Designing a nanobody against a Parabasalia thioredoxin family protein

The site on this thioredoxin family protein from Parabasalia poses a mixed chemical problem. Exposed methionine, proline and leucine side chains lie between a positively charged helix and loops with open backbone groups, so a binder has to cover nonpolar surface while accommodating the polar atoms around it. Every structure here is modelled, and each effect on binding is a judgment computed from the predicted interface, with nothing measured.

Target sequence: MAEEPTNLITFEGTVDELYQKIGGHEGPVVVKFGSTTCMPCKRLKQLLPSMARENASTLFLNVEIDQQADPKSYKDAFGITSVPNVFYFKGKDAEGKPQNLGNIVGLQIPQIKAKIAEIQ

Starting nanobody: QVQLQESGGGLVQAGGSLRLSCAASGSTSGIFGMGWYRQAPGKEREFVAGIDRDGVTFYADSVKGRFTISRDNDTVYLQMNSLKPEDTAVYYCAADLILGPDGTYYEVYWGQGTQVTVSS

In silico complex, binder last:
């Protein structure tokens, strides 16, 4: 078995706690929203360790929405109507909150990888 | 708009075998993958096995080496060997669809479930 990269975390917590985790990281943050009952999400999850190893200064957060105490709060906060859904953050906005750099919906692996490279 | 027809459940003694089938019909062109989940009394539904349209297979650790998933067109099969009493559950077929103009929307369809009972 391969060791999990230290910059890949399966996150559990509230939306506010997620934002605190994002904002506490110096560098890019990639947040994958998925569900444990979603096969395209499982396919993307298989690739997260290699993406994390290739991008050591980027924090990767795996969020299983269906495993959170309040799944609706996550869907509402991020406007999620479909999974997998990958959000990108780097730096702060004018209010001092994590700067949202957009998201990619669906199992669009080449585009997901290209955006990870772009935001370095 | 996808209908799932399950078959093959029943009563079997420990050590025995069963073969589950799930045929998908309707608007099947969007199916990314199909698989099986199970739910035992008093437990949450858990993933068992899945196969995507590229032939990539997924197995829960508890069934690896004993269960084999396979696909023929829009029908998936779960060959269950070396059955144990702890495999007793209702088994649900699921079809994972990727839909929309760029394949960015995800839906899951569920079968009605089929009972598998393994007696000791």
């Amino acid at each position: 078995m391969a060791e999990e990269p230290t910059n890949l975390i399966t996150f559990e917590g509230t939306v506010d706690e997620l934002y605190q985790k994002i904002g506490g990281h110096e560098g890019p943050v990639v947040v994958k929203f998925g569900s444990t009952t979603c096969m395209p999400c499982k396919r993307l999850k298989q690739l997260l360790p290699s993406m994390a190893r290739e991008n050591a200064s980027t924090l990767f957060l795996n969020v299983e929405i269906d495993q959170q105490a309040d799944p609706k709060s996550y869907k509402d906060a991020f406007g999620i109507t479909s999974v997998p859904n990958v959000f990108y953050f780097k730096g702060k906005d004018a209010e001092g909150k994590p700067q949202n750099l957009g998201n990619i919906v669906g199992l669009q692996i080449p585009q997901i990888k290209a955006k990870i490279a772009e935001i370095q | 708009q996808v209908q799932l027809q399950e078959s093959g459940g029943g009563l079997v003694q420990a050590g025995g075998s069963l073969r589950l089938s799930c045929a998908a019909s309707g608007s099947t062109s969007g199916i990314f993958g199909m698989g099986w989940y199970r739910q035992a009394p008093g437990k949450e539904r858990e993933f068992v096995a899945g196969i995507d349209r590229d032939g990539v297979t997924f197995y829960a650790d508890s069934v690896k080496g004993r269960f084999t998933i396979s696909r023929d067109n829009d029908t998936v099969y779960l060959q269950m060997n070396s059955l144990k009493p702890e495999d007793t559950a209702v088994y649900y077929c699921a079809a994972d669809l990727i839909l929309g103009p760029d394949g960015t929307y995800y839906e899951v369809y569920w079968g009605q479930g089929t009972q598998v009972t393994v007696s000791s």

Residues are numbered sequentially along each chain, without an antibody numbering scheme, and all mutations are in the binder. At the start, the binder's Phe32 in CDR1 covers target Met39, Pro40, Arg43 and Leu107. In CDR2, Asp52 and Asp54 form salt bridges with target Arg43, and Phe58 lies along the same helix. CDR3 reaches the target's loops, and its Asp96 hydrogen bonds to the backbone of target Met39.

The first step combines D102L, G103P and Y106F in CDR3, and it ranks better than the start. Binder Tyr106 hydrogen bonds to target Thr37 and Ser82. Phe106, lacking the hydroxyl, loses those bonds and settles against target Pro40, Pro84 and Leu107. Pro103 makes a backbone hydrogen bond to target Leu107 that glycine did not, perhaps by stiffening the loop, while position 102 has no lasting contact before or after. Binder Tyr105 also gains packing on target Ser82 and Val105. All three mutations carry forward, with the credit undivided.

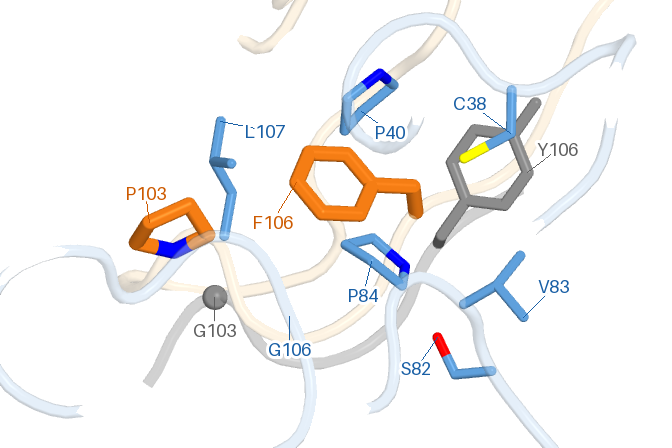
Y106F and G103P near target Pro40, Ser82, Pro84 and Leu107, with old side chains gray, new ones orange and target residues blue. Dashes in these pictures mark polar contacts in a single prediction; a bond that most other predictions lack is treated as absent in the text.

Next, D96G with F106Y ranks far worse than the best design so far. Gly96 gives up aspartate's hydrogen bond to target Met39 and its packing there. The restored Tyr106 touches only target Pro40, without regaining its original bonds, and binder Pro103 loses its link to target Leu107. Either mutation could be responsible.

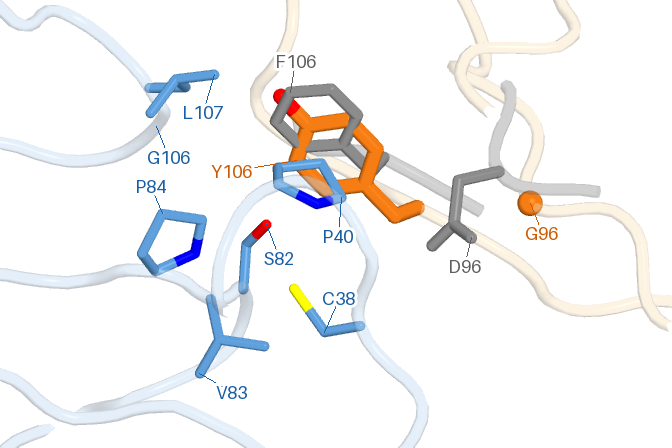
F106Y and D96G, with target Pro40, Pro84 and Leu107.

F32Q, D96E and P103S together come out far behind in the prediction. The variant has no reliable placement on the target, so its contacts cannot be read. It puts a polar amide where Phe32 covered nonpolar surface, lengthens the acid at 96 and removes proline's constraint on CDR3.

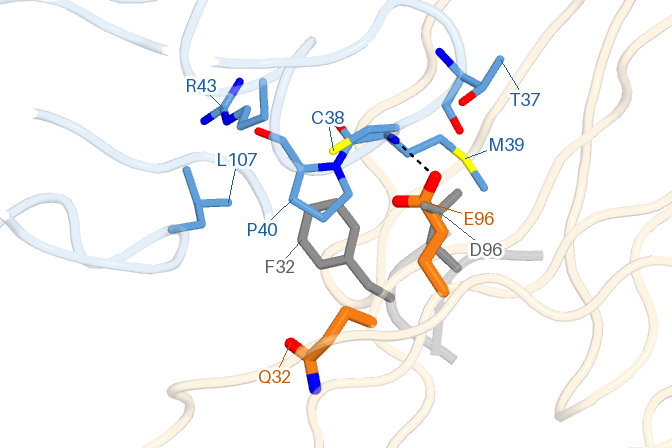
D96E and F32Q beside target Met39, Pro40, Arg43 and Leu107.

The step with G33E, V56I and F58W also ranks far lower, and its binding mode is uncertain. Binder Gly33 only grazes target Met39, Val56 grazes Arg43 and Gln46, and Phe58 rests against that helix. All three grow, so crowding is plausible, as is a cost for placing charge beside methionine.

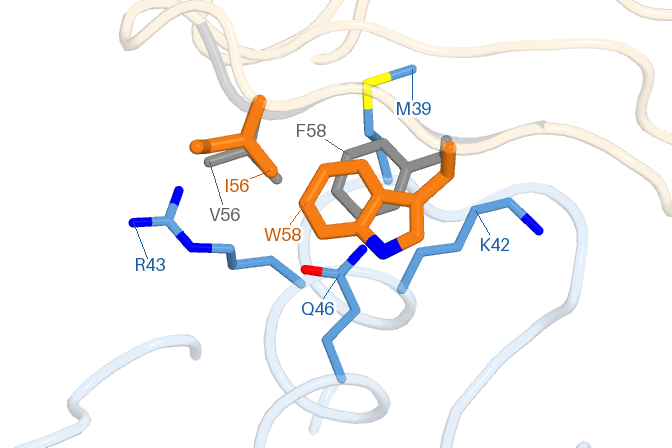
F58W and V56I laid onto the earlier design's pose, near target Lys42, Arg43 and Gln46.

Pairing F32Q with M34I in CDR1 is far inferior by the score, and the model cannot settle on an arrangement. Binder Met34 has little contact with the target, which makes the loss of Phe32's broad packing the more obvious suspect. A change in how the loop is supported remains possible.

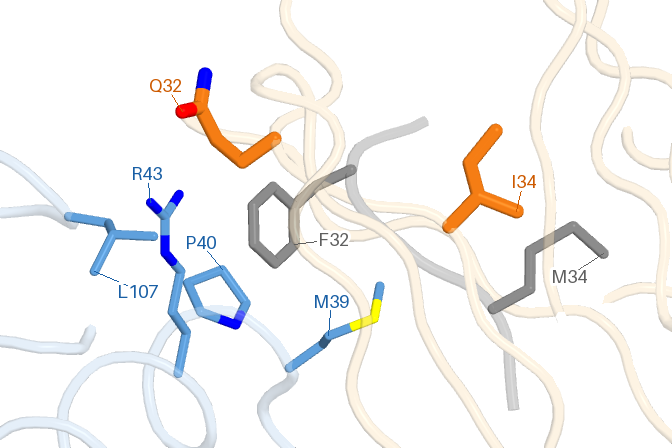
F32Q and M34I, with target Met39, Pro40, Arg43 and Leu107.

F32M with G33V ranks far worse, again without a dependable pose. Methionine keeps position 32 nonpolar but lacks a flat ring, and valine adds a branched side chain close to target Met39.

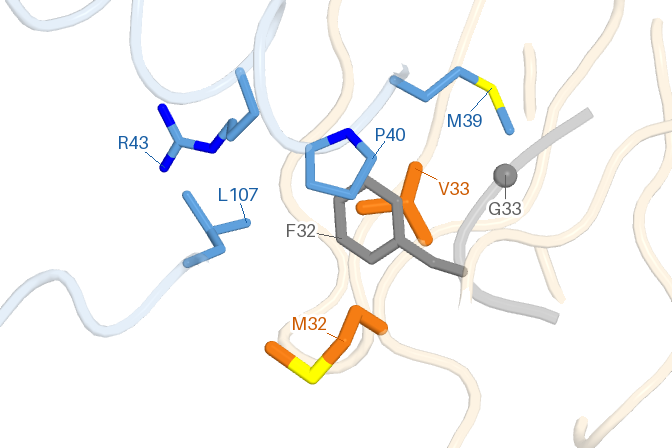
F32M and G33V near target Met39, Pro40, Arg43 and Leu107.

G33V with M34W falls far behind in the prediction as well, with no trustworthy complex. Binder Phe32 is intact here, so keeping that ring is not enough. Both original residues only brush target Met39, and their bulkier replacements may not fit.

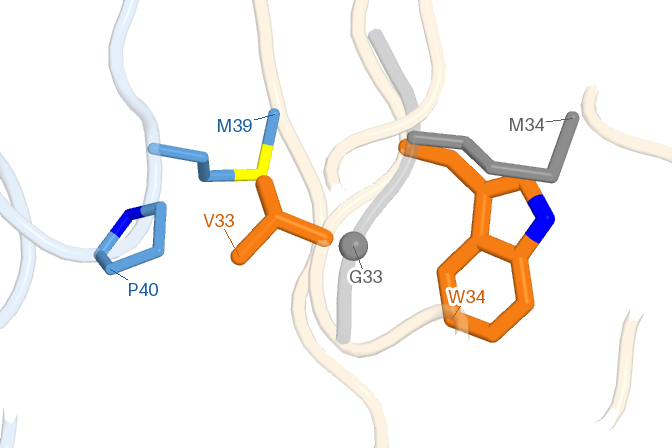
G33V and M34W laid onto the earlier design's pose, beside target Met39 and Pro40.

In CDR3, Y105L with F106L ranks far lower and leaves the docking unresolved. The original rings cover target Ser82 and Val105, and Pro40, Pro84 and Leu107, respectively. Leucines preserve nonpolar character, which suggests that shape and reach matter too.

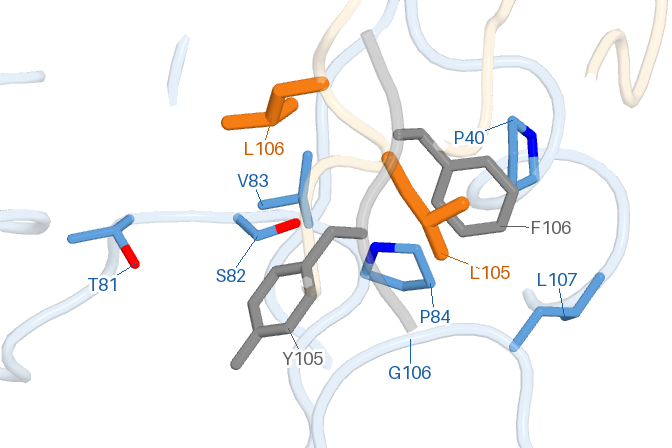
F106L and Y105L laid onto the earlier design's pose, among target Pro40, Ser82, Pro84 and Leu107.

The combination of G33A, D96E and Y105K is far inferior by the score. It yields no credible pose, so contacts cannot explain the result. The first two mutations each add one carbon near target Met39, while the third replaces the ring lying on target Val105 with a flexible, charged chain.

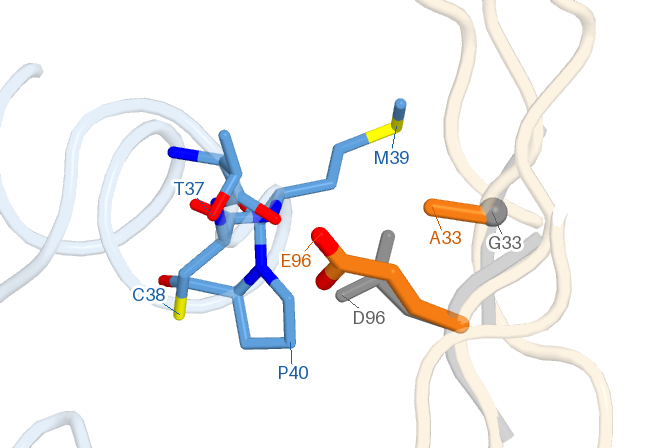
D96E and G33A laid onto the earlier design's pose, near target Thr37, Met39 and Pro40.

D54N with T104I ranks far worse. Neutral Asn54 loses aspartate's salt bridge to target Arg43 and makes no steady contact in its place. Ile104 leaves threonine's position on target Val105 and merely skims Ser82 and Val83. Binder Tyr105 and Phe106 also shed packing, so both CDR2 and CDR3 are disturbed.

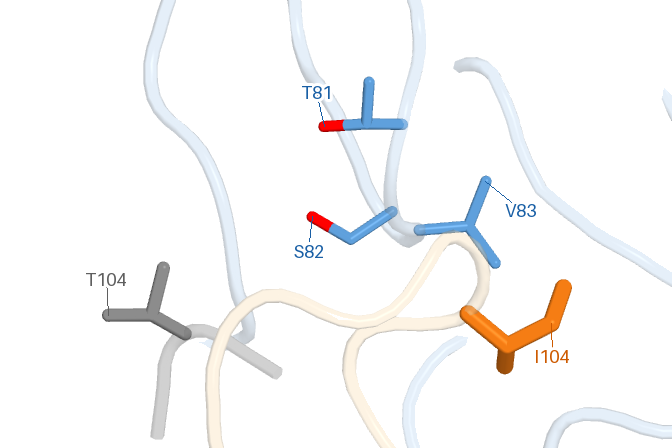
T104I near target Thr81, Ser82 and Val83, with the old binder laid onto the new pose.

Y105L with F106V comes out far behind in the prediction. Leu105 loses target Val105 and hardly reaches Ser82, while Val106 keeps target Pro40 but loses Pro84 and Leu107. The smaller side chains appear unable to span the surface that the rings cover.

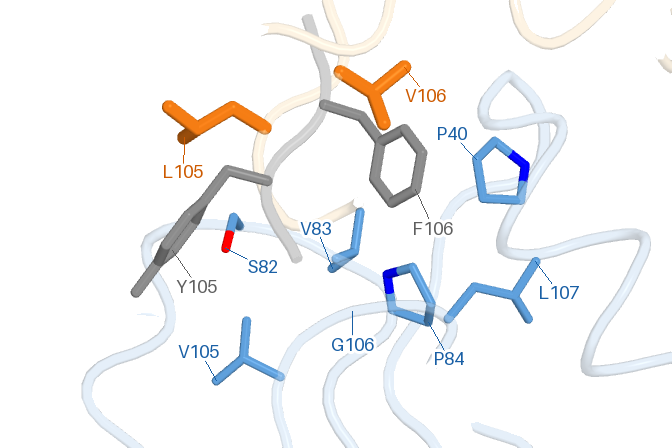
F106V and Y105L, with target Pro40, Ser82, Val105 and Leu107.

G30R, D96E and Y105K together rank worse. Position 30 in CDR1 stays clear of the target, and Glu96 preserves the hydrogen bond to the target's Met39 backbone, though it no longer packs on Pro40. Lys105 loses target Val105 and only brushes Ser82, making the missing tyrosine a plausible cause.

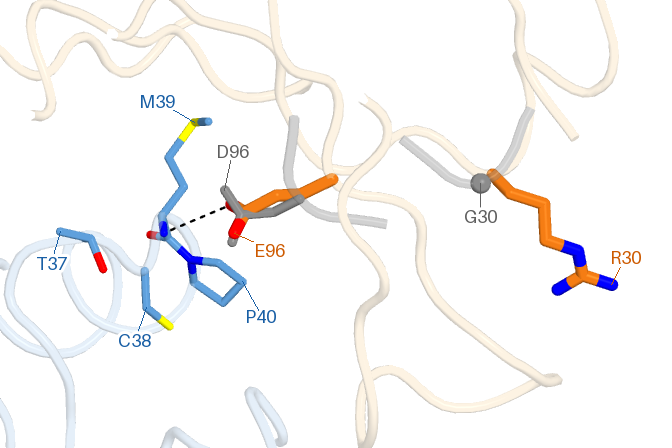
D96E and G30R, with target Thr37, Cys38, Met39 and Pro40.

D96E with V108K ranks higher, and both mutations join the best design so far. Glu96 again holds the target's Met39 backbone. Where binder Val108 scarcely met target Thr37, the longer Lys108 donates a hydrogen bond to its backbone. Binder Tyr37 also bonds there, and Thr104 bonds to target Gln108, although Phe106 loses target Pro84. Glutamate is evidently tolerated at 96, so its earlier losses may stem from the accompanying mutations.

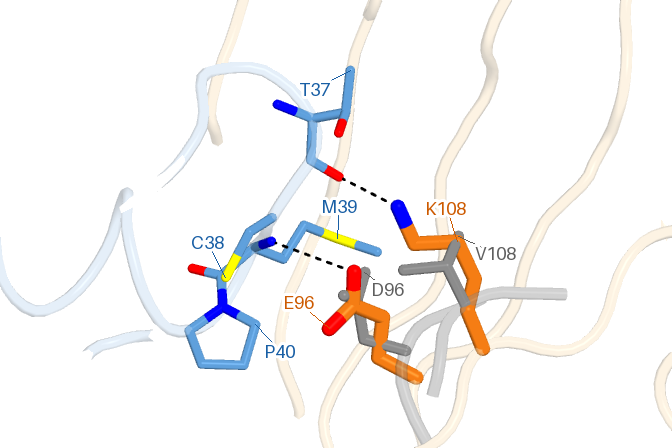
D96E and V108K beside target Thr37, Cys38, Met39 and Pro40.

G33A with V56Y comes out ahead in the prediction, and both carry forward. Alanine's methyl packs on target Met39, which glycine barely reached. Binder Phe47 gains contact with that methionine as Phe32 gives it up. Tyr56 packs on target Arg43, as valine does by this stage, but a ring may suit arginine's flat charged group better. G33A also appeared in a losing combination, so its value may depend on context.

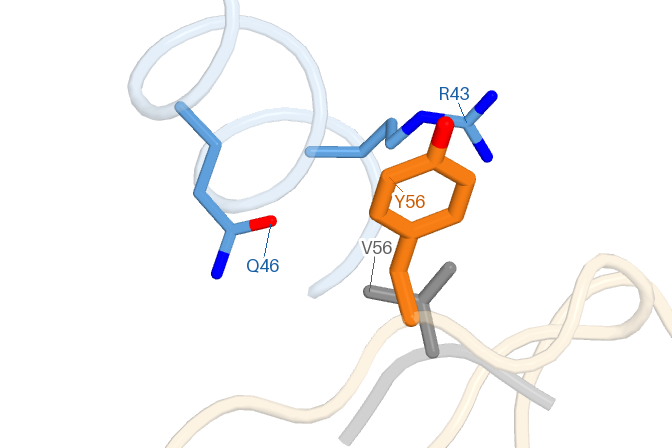
V56Y beside target Arg43 and Gln46.

E96V with F106L ranks far lower than the best design so far. Val96 keeps target Pro40 but cannot replace glutamate's hydrogen bond to Met39. Leu106 likewise keeps Pro40 and loses target Leu107, and the bond from binder Thr104 to target Gln108 disappears. Nonpolar packing alone seems a poor substitute at these positions.

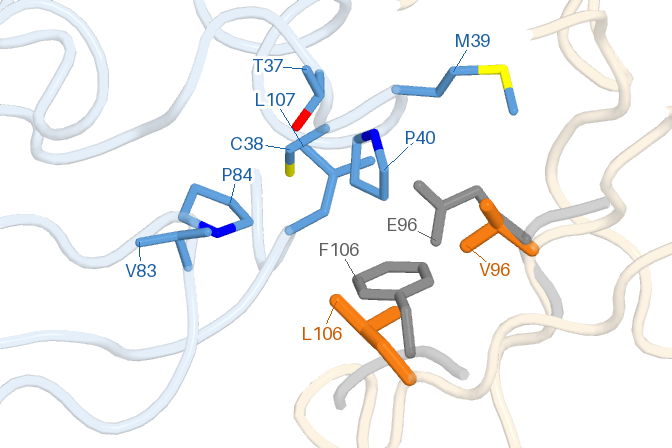
E96V and F106L, with target Met39, Pro40 and Leu107.

Y56Q with P103Y is inferior by the score. Gln56 still packs on target Arg43, and Tyr103 retains both the backbone bond and the packing with target Leu107. The contacts do not explain the drop, though the loss of the ring at 56 or of proline's rigidity might.

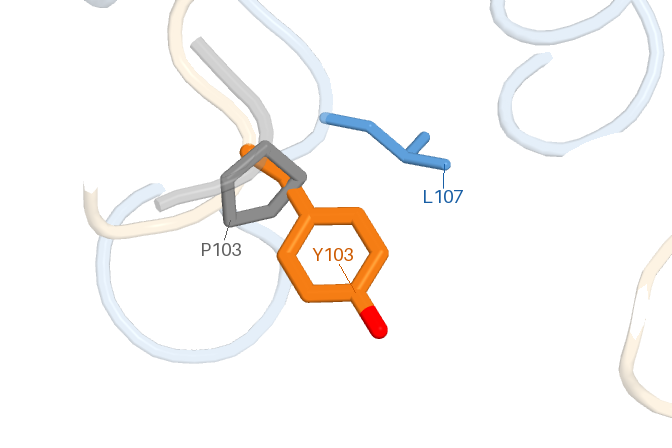
P103Y beside target Leu107.

The best design overall is the one reached with G33A and V56Y, which also carries D96E, D102L, G103P, Y106F and V108K. It ranks far better than the start, and its predicted interface is confident.

Final nanobody: QVQLQESGGGLVQAGGSLRLSCAASGSTSGIFAMGWYRQAPGKEREFVAGIDRDGYTFYADSVKGRFTISRDNDTVYLQMNSLKPEDTAVYYCAAELILGPLPTYFEKYWGQGTQVTVSS

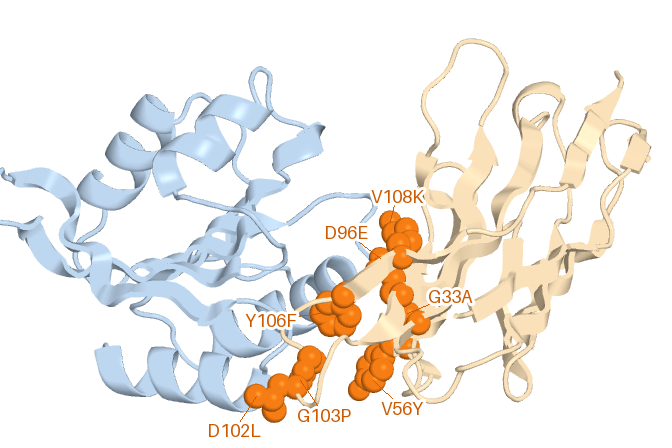
The whole final complex, with the target pale blue, the binder pale orange and side chains that differ from the start as orange spheres.

The predictions favor aromatic cover of this target's nonpolar patch: binder Phe32 and Phe106 on target Pro40 and Leu107, and binder Tyr105 on target Ser82 and Val105. They favor surrounding target Arg43 with the binder's acidic Asp52 and Asp54 and aromatic Tyr56 and Phe58. The target's backbone is best met by an acid at binder position 96 for Met39, Lys108 and Tyr37 for Thr37, and Pro103 for Leu107, with binder Thr104 bonding to target Gln108. Binder position 33 appears to suit a small residue such as alanine. Because the mutations came in groups, the cautions are inferences: avoid giving up the rings at 32, 105 and 106, removing the acids at 54 and 96, or adding bulk at 33.